Design review of a minibinder against the Clostridium hydrogenase small subunit

The binder covered a patch of the Clostridium hydrogenase small subunit where helices, a strand and nearby loops meet. Hydrophobic side chains lay beside exposed backbone groups there, with several polar and charged residues around them. All structures and changes in binding described here were computed, and none was checked by measurement.

Target sequence: MHERGLIKRAIDEIHNGEAKKINFVWMEANGCTGNIISFLNADQPDVPYFLKEMVNLKFSPSLMQAEGEVAYEEFLEVLDTNFLLGVEGALTNMDEGFYNIFATYKGRRIPTVEAISLASKKAKAIIAIGTCASFGGISAARPNPTGCTSLGGFLGREVINIPGCPANPLWVMGTIASIILNKKVEVDEKGRPIMFFKETNHTNCPRRSYFDNKVFADKLGDKECMIKVGCKGPITKAYCPLGLWNSRINWPVEANTPCIGCASELFPDGTEPFVK

Starting binder sequence: MRLKAHKARATHIAKILLIIALNNGKLDAEKLEEAEEEAERKIRLEAEIRYGGHDAYRFRYDVESEKYDITLYVFVDRDSGRVVGVKVHLKKR

Predicted complex (target, then binder):
């Protein structure tokens, strides 16, 4: 069953009373907010429909600037419901966690990592959204002065990793649909859902025949295989060639640029400006 | 014509932010449809501002709920037309 069919089935089962709409708590650790912005920009599947029919998106504090102790109390109340925890960005205990503050409550500043740890103990499932939360990514790039780590590394437990910088909204929505349907989310050894992270971008690349015949692009914009201009498709497991981006129109290689490997556990490796 | 596209994008995102406000109990369910329908007419370019390394337009849409004055901000990169930021500000009435 491909990901759109899975999402439609989850919504149908909610309408039929066979499944229930679930709270989805989205928390932002250290990093850019690129994953939530990418998610909001998705139009297939239609994000308004997803938010109306499948999940109640709760918090990000950056999206919902509520004042004072009431906001934290509302967060605590959501933790007593059936909810999924999604975390973007990397985590650190540097400066006793005060590097990123989630809320102020009863005169105490609550570090985001404290709130994430609390939520992780009660969530139905825990999802690292994006490469920073999955593997450290840009936030943990050498020399890593903030001491950032992945979500799973920080919590000391297995989580579902959906890498990408940003992660494709379709991968997030499809994974949530599987959970709502009470299907086991099968993952690889790195915690990545096999539905999206089974094969490399190179394996499924529409320019594979160029690669096989040794017909290579010389520069950006060329239509041939991008391997000689820095493509990292061979080392990057993702769904980009099949699920596409930009309303299912393209992905970097079909836009005549190399894959930079943003979903790879090795990202970034310092070679992202490619060489000829 | 470009600004019209930027506004259309901001309007689309603002409608999504209304649903998120509803999901967080900040917007009344009976007000959602009207607020969505009025978004295009009432959203306005408030400022041109540097945001997150982008030269952006800041669009603003104000909505009242029973308990809150809700302000929706959408930041759209001036050159690319991509959304680069959002904010939902709540002021209790």
């Amino acid at each position: 069953m491909h990901e759109r069919g899975l999402i439609k089935r989850a919504i149908d089962e909610i309408h039929n009373g066979e499944a229930k709409k679930i709270n989805f708590v989205w928390m932002e650790a250290n990093g850019c907010t690129g994953n939530i912005i990418s998610f909001l920009n998705a139009d297939q599947p239609d994000v308004p429909y997803f938010l109306k029919e499948m999940v109640n998106l709760k918090f990000s504090p950056s999206l919902m600037q509520a004042e004072g102790e009431v906001a934290y109390e509302e967060f605590l109340e959501v933790l007593d419901t059936n909810f999924l925890l999604g975390v973007e960005g990397a985590l650190t205990n540097m400066d006793e966690g005060f590097y990123n503050i989630f809320a102020t409550y009863k005169g105490r500043r609550i570090p985001t990592v404290e709130a994430i740890s609390l939520a992780s103990k009660k969530a139905k499932a825990i999802i690292a959204i994006g490469t920073c939360a999955s593997f450290g990514g840009i936030s943990a790039a050498r020399p890593n002065p903030t001491g950032c780590t992945s979500l799973g590394g920080f919590l000391g437990r297995e989580v579902i990793n959906i890498p990408g910088c940003p992660a494709n909204p379709l991968w997030v929505m499809g994974t949530i649909a599987s959970i709502i349907l009470n299907k086991k989310v099968e993952v690889d050894e790195k915690g990545r859902p096999i539905m999206f992270f089974k094969e490399t971008n190179h394996t499924n690349c529409p320019r594979r025949s160029y690669f096989d015949n040794k017909v290579f692009a010389d520069k950006l914009g060329d239509k041939e295989c991008m391997i000689k201009v820095g493509c990292k498709g061979p080392i990057t497991k993702a769904y980009c060639p099949l699920g596409l981006w930009n309303s299912r129109i393209n992905w970097p290689v079909e836009a005549n640029t190399p894959c930079i490997g943003c979903a790879s556990e090795l990202f970034p490796d310092g070679t992202e400006p490619f060489v000829k | 014509m470009r600004l019209k596209a930027h506004k259309a994008r901001a309007t689309h995102i603002a409608k999504i932010l209304l649903i998120i406000a509803l999901n967080n109990g900040k917007l009344d369910a009976e007000k959602l449809e009207e607020a969505e329908e009025e978004a295009e007419r009432k959203i306005r370019l408030e400022a041109e501002i540097r945001y997150g390394g982008h030269d952006a337009y800041r669009f603003r849409y104000d909505v009242e709920s029973e308990k809150y004055d809700i302000t929706l901000y959408v930041f759209v990169d001036r050159d690319s037309g991509r959304v680069v930021g959002v904010k939902v500000h709540l002021k209790k009435r």

The binder's first helix laid Ile13, Ile16, Ile19 and Ile20 across a target surface that included Leu40, Pro48, Leu51 and Leu57, while its fourth strand covered target Leu63 and Met64. Binder Lys26 and Glu36 formed salt bridges with target Glu74 and Lys52, respectively. Each step added mutations to the reference, meaning the best design so far, which was initially this starting binder.

Step 1, E36I+V83K, was predicted to diminish binding greatly. Binder Glu36, in the second helix, had paired with target Lys52, and loop residue Val83 had grazed target Ile37 and Asn41. The variant could not be placed reliably on the target, so its contacts offered no explanation.

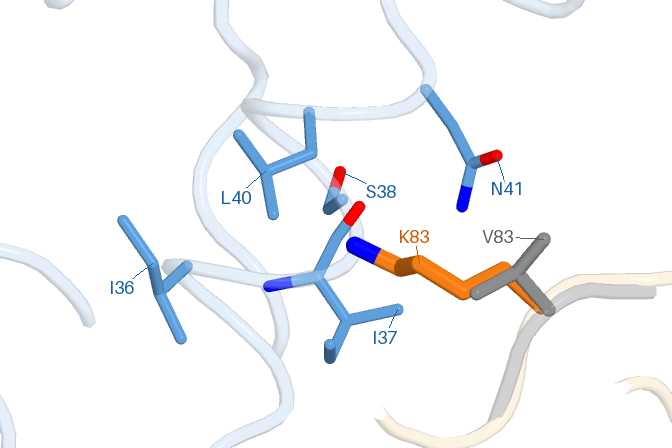
V83K, overlaid on the earlier design's pose, with the old side chain in gray, the new one in orange and target residues including Ile37, Leu40 and Asn41 in blue. Dashes in these pictures mark polar contacts in a single prediction; the text goes by what most predictions agree on, which may be fewer bonds.

Step 2, N23D+V83I, was expected to give a weaker binder. In the first helix, Asp23 kept the asparagine's contacts with target Asn56 and Lys58, and the larger Ile83 rested against target Ile37 and Asn41. Binder Arg9 lost its hydrogen bond to the target Asn41 backbone, however, and binder Asn24 left target Met64. These losses or the added charge may have been responsible.

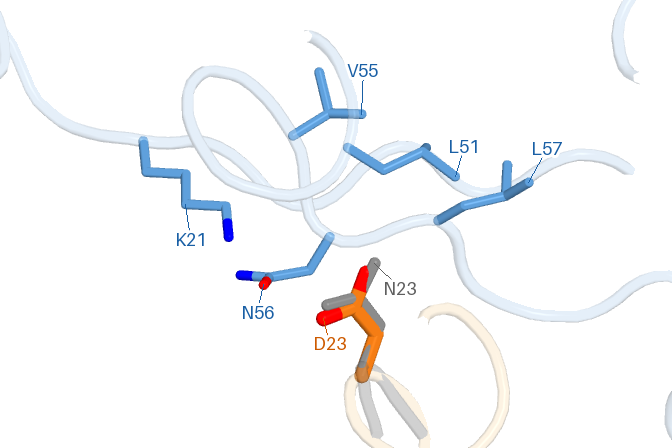
N23D beside target Val55, Asn56 and Leu57.

In step 3, V86Y+H89S in the fourth strand left predicted binding about the same. Tyr86 kept the valine's contact with target Leu40 and exchanged Leu63 for Ile37, while Ser89 gave up a faint contact with target Gln65. Hydrogen bonds to target Asn41 and Gln65 also disappeared without evident net cost. Neither mutation was kept.

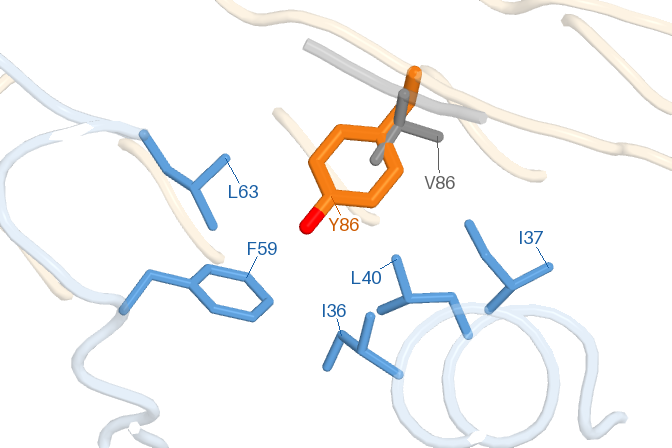
V86Y with target Ile37, Leu40 and Leu63.

Step 4, E36A+H89F, had little predicted effect on binding and was not carried forward. Ala36 could not pair with target Lys52, while Phe89 lay more fully against target Gln65 than histidine had. Either the salt bridge contributed little or the new ring made up for it.

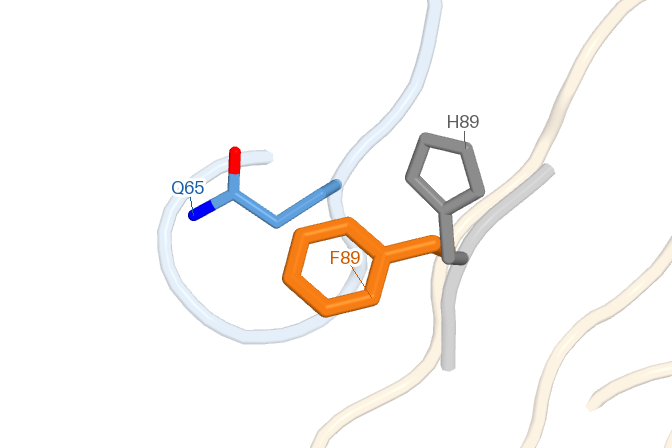
H89F next to target Gln65.

N24D+K26I, in step 5, was predicted to destabilize the complex. Binder Asn24 had hydrogen-bonded to the backbone of target Leu57 and Phe59; aspartate, which lacks the amide donor, paired with target Lys58 instead. Ile26 traded the salt bridge with target Glu74 for contact with Met64. The new interactions, including some with target Glu67, apparently did not repay those lost here and at target Asn41.

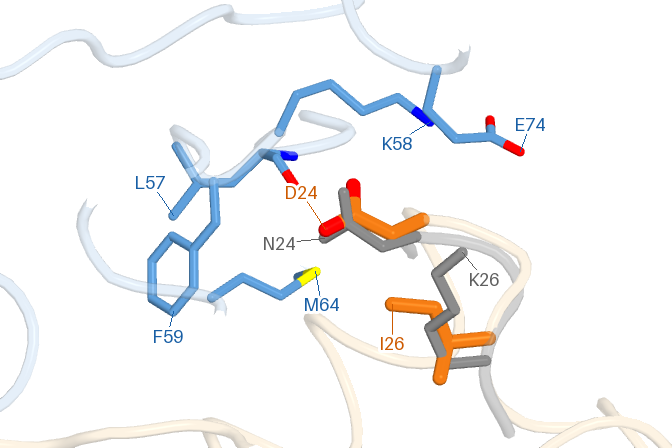
N24D+K26I among target Leu57, Lys58, Phe59, Met64 and Glu74.

Step 6 put L32W+E36V into the second helix and was predicted to diminish binding. Trp32 leaned on target Lys52, which leucine had only brushed, while Val36 lost the salt bridge to it. Since that bridge had gone without net penalty in step 4, the bulky tryptophan or valine's poor fit to a helix may have contributed.

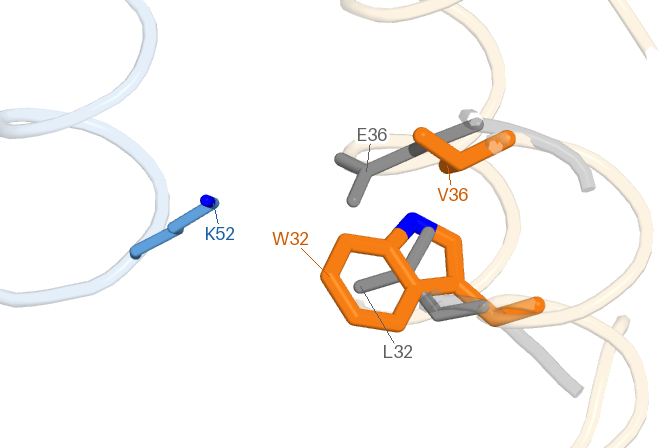
L32W+E36V near target Lys52.

With R9H+I13Y in step 7, the complex was predicted to be about as stable as before, and the reference stayed. His9 lost the arginine's hydrogen bonds to target Asn41. Tyr13 extended beyond the isoleucine's contact with target Leu40 to touch Ile37 and Asn41 and bond to the Ile37 backbone, possibly compensating.

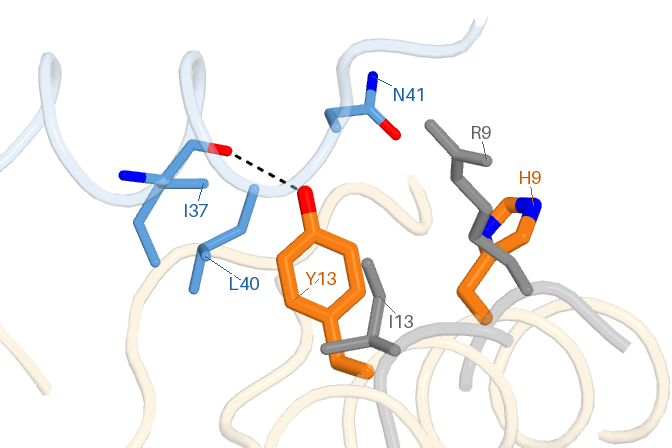
R9H+I13Y with target Ile37, Leu40 and Asn41.

Step 8, R9K+K87R, was expected to bind much like the reference and was set aside. Lys9 kept the positive charge but scarcely reached target Asn41. In the fourth strand, Arg87 made firmer contact with target Gln65, while binder Val88 moved its backbone hydrogen bond from target Gln65 to Ser62. This edge of the interface seemed to tolerate rearrangement.

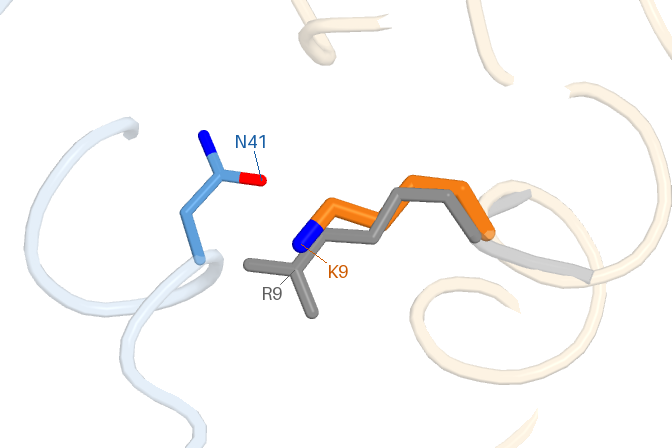
R9K beside target Asn41.

Step 9, N23R+K26I, was predicted to destabilize the complex severely. It put a long, charged side chain where binder Asn23 had met target Asn56 and removed the lysine that paired with target Glu74. No dependable bound arrangement emerged, leaving the cause unresolved.

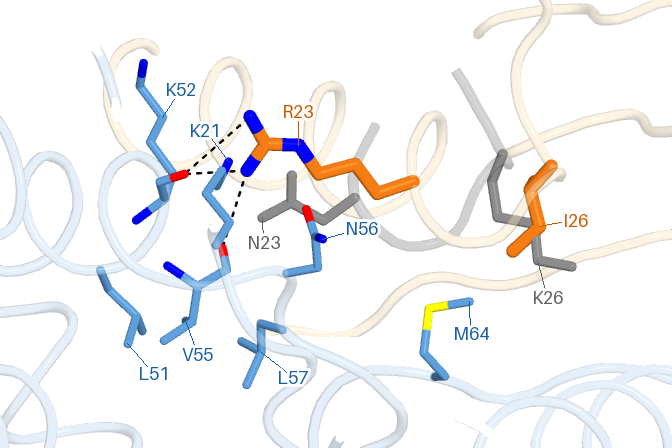
N23R+K26I with target Lys21, Asn56, Leu57 and Met64.

In step 10, H12Y+I13L was predicted to boost binding, and this variant became the reference. In the first helix, His12 had only skimmed target Pro48, whereas Tyr12 hydrogen-bonded to the backbone of target Ala42. Leu13 retained contact with target Leu40 and added Asn41. Tyrosine's longer reach and leucine's different branching could both have helped, but neither was tested alone.

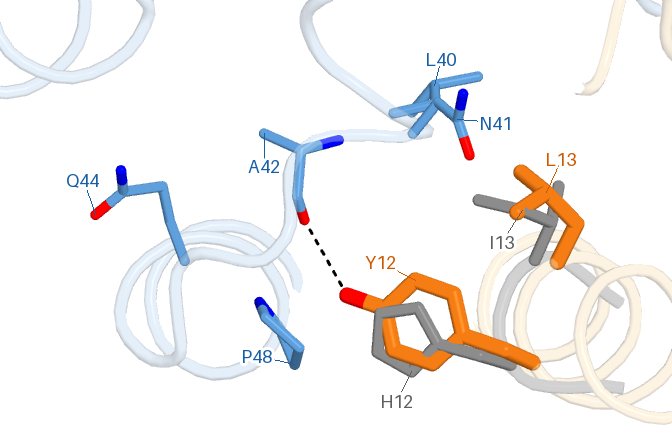
H12Y+I13L among target Leu40, Asn41, Ala42 and Pro48.

Step 11, N23Q+V83M, was predicted to stabilize the complex, and both mutations were carried forward. In the reference, binder Asn23 had bonded to the backbone of target Leu51; glutamine, longer by a methylene, also reached the backbone of Val55 and Leu57. At binder position 83, valine's contact with target Asn41 gave way to methionine's with Leu40 and Leu63, plausibly better partners for a nonpolar side chain. Binder Tyr12 meanwhile left target Ala42 and settled against Pro48.

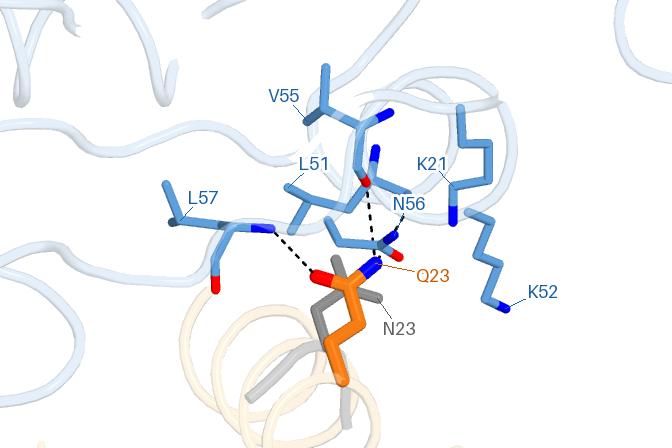
N23Q beside target Leu51, Val55, Asn56 and Leu57.

L32A+E36M, in step 12, was expected to make a much weaker binder. Neither new side chain held on to the target, and binder Ile19 also withdrew from target Lys52, while binder Val86 lost target Leu63. This wider loosening may explain more than the missing salt bridge alone.

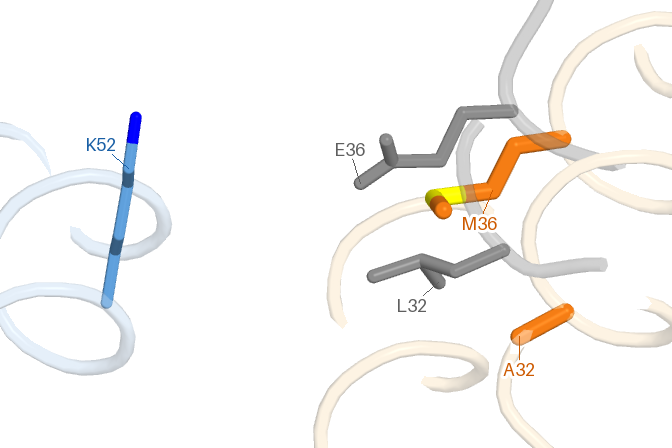
L32A+E36M near target Lys52.

For step 13, I16S+Q23E, predicted binding diminished sharply. Binder Ile16 had covered target Val47 and Pro48, which the small, polar serine hardly touched. Glu23 gained a salt bridge with target Lys21 but lost the glutamine's bonds to the backbone of target Leu51 and Val55, consistent with a carboxylate being unable to donate hydrogen bonds. Either mutation could have been costly.

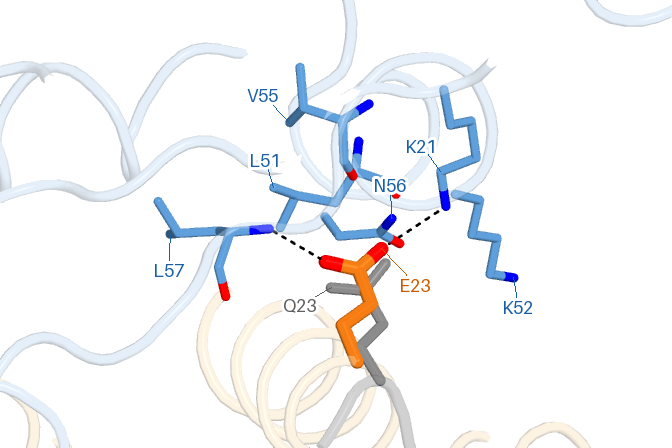
Q23E with target Lys21, Leu51, Val55 and Leu57.

Step 14, Y12W+L17I in the first helix, was predicted to destabilize the complex greatly. In the reference, Tyr12 had touched target Pro48 and bonded to the Val47 backbone. Trp12 lay against target Asp46 and Pro48 without that bond, while Ile17 kept the leucine's contact with target Leu63. The missing hydroxyl was a plausible cause, although the branched isoleucine might also have strained the helix.

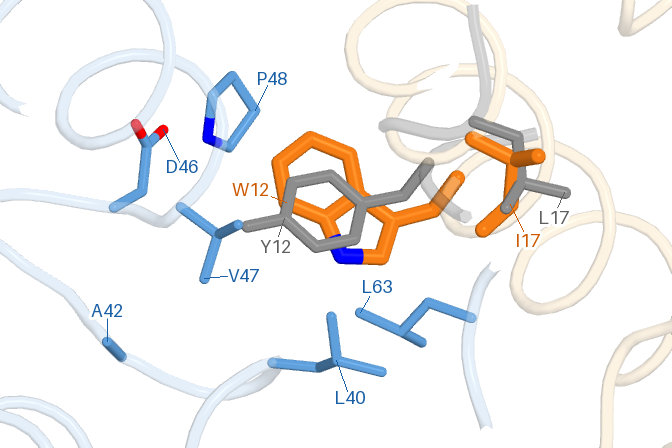
Y12W+L17I among target Asp46, Val47, Pro48 and Leu63.

Step 15 introduced L17F+Q23T, and a far weaker binder was expected. Thr23 stayed against target Asn56 but appeared too short for the glutamine's bonds to the target backbone. Phe17 met target Leu40 and Phe59 in place of Leu63, which also lost contact with binder Ile20 and Val86. Both polar and hydrophobic contacts were therefore disturbed.

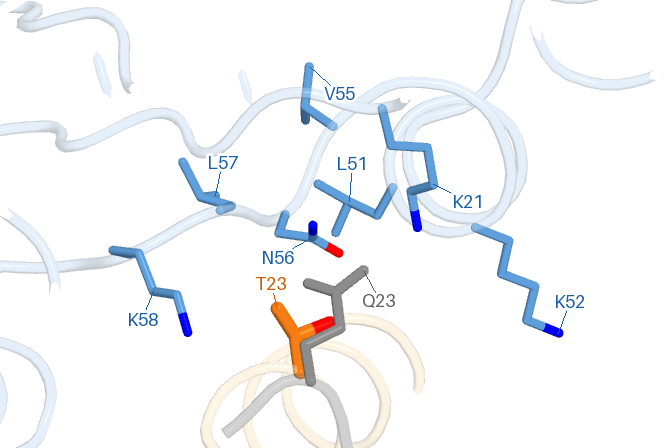
Q23T beside target Leu51, Val55, Asn56 and Leu57.

In step 16, R9Y+M83F was predicted to boost binding, and the pair joined the reference. Tyr9 gave up the arginine's hydrogen bond to target Asn41 and made only glancing contact. Phe83 kept the methionine's hold on target Leu40 and Leu63 and added Ile37, suggesting that a broad ring suited this hydrophobic patch. Binder Tyr12 also gained a bond to the target Leu40 backbone, so the benefit could not be assigned to the ring alone.

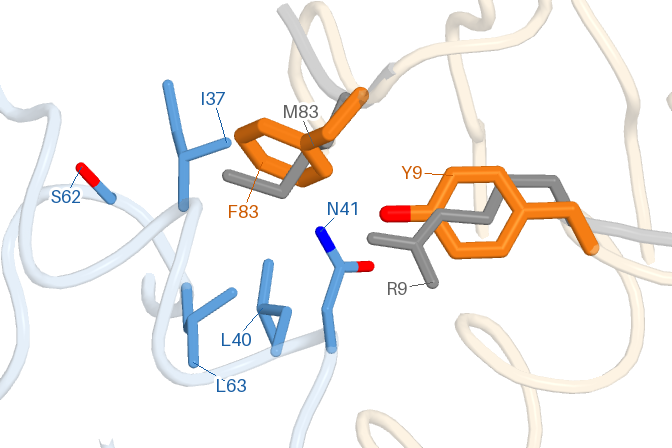
R9Y+M83F with target Ile37, Leu40, Asn41 and Leu63.

Step 17, Y12D+I20L, was predicted to diminish binding by a large margin. Binder Tyr12 had bonded to the backbone of target Leu40 and Val47 and rested on Asp46 and Pro48; aspartate kept none of this and may have been repelled by target Asp46. Leu20 touched the same target residues as isoleucine had, which pointed toward position 12 without excluding a poorer fit at 20.

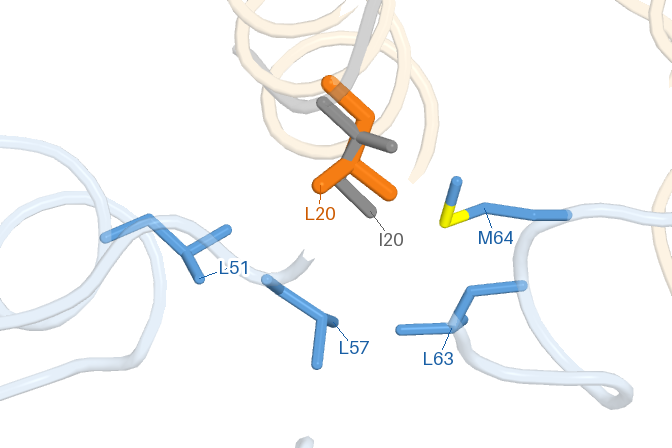
I20L among target Leu51, Leu57, Leu63 and Met64.

The best design overall came from step 16 and carried R9Y+H12Y+I13L+N23Q+V83F. It was expected to be a much stronger binder than the starting design, and its interface was modelled with confidence.

Final binder sequence: MRLKAHKAYATYLAKILLIIALQNGKLDAEKLEEAEEEAERKIRLEAEIRYGGHDAYRFRYDVESEKYDITLYVFVDRDSGRFVGVKVHLKKR

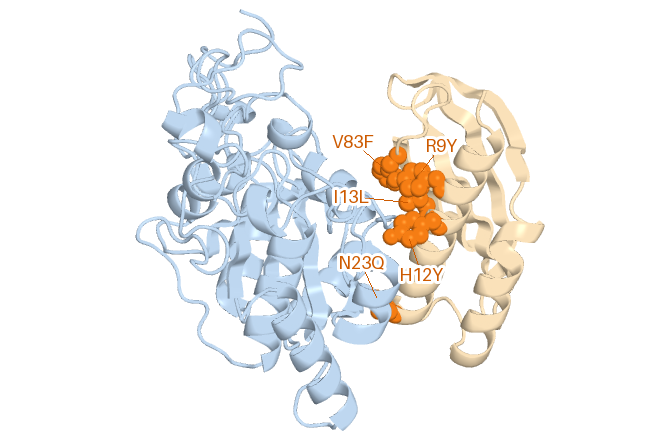
The final complex, with the target in pale blue, the binder in pale orange and side chains that differ from the start as orange spheres.

The predictions favored a binder helix with a hydrophobic face and side chains that could hydrogen-bond to the target backbone at either end. Binder Leu13, Ile16, Ile19 and Ile20 formed that face, running from target Leu40 over Pro48 and Leu51 to Leu57. At one end, binder position 12 did best with tyrosine's ring and hydroxyl; at the other, position 23 did best with glutamine's long, neutral amide, next to Asn24. A large nonpolar residue at binder position 83 suited target Ile37, Leu40 and Leu63. Binder Lys26 and Glu36 kept their salt bridges, though neither was shown to be essential, and positions 9, 87 and 89 tolerated change.

The predictions disfavored variants with acidic residues at binder positions 12, 23 or 24, tryptophan at 12, arginine or threonine at 23, serine at 16, isoleucine at 26 or lysine at 83, as well as those replacing Leu17 or Leu32. Because every mutation was tested with a partner, these preferences for individual positions remained inferences.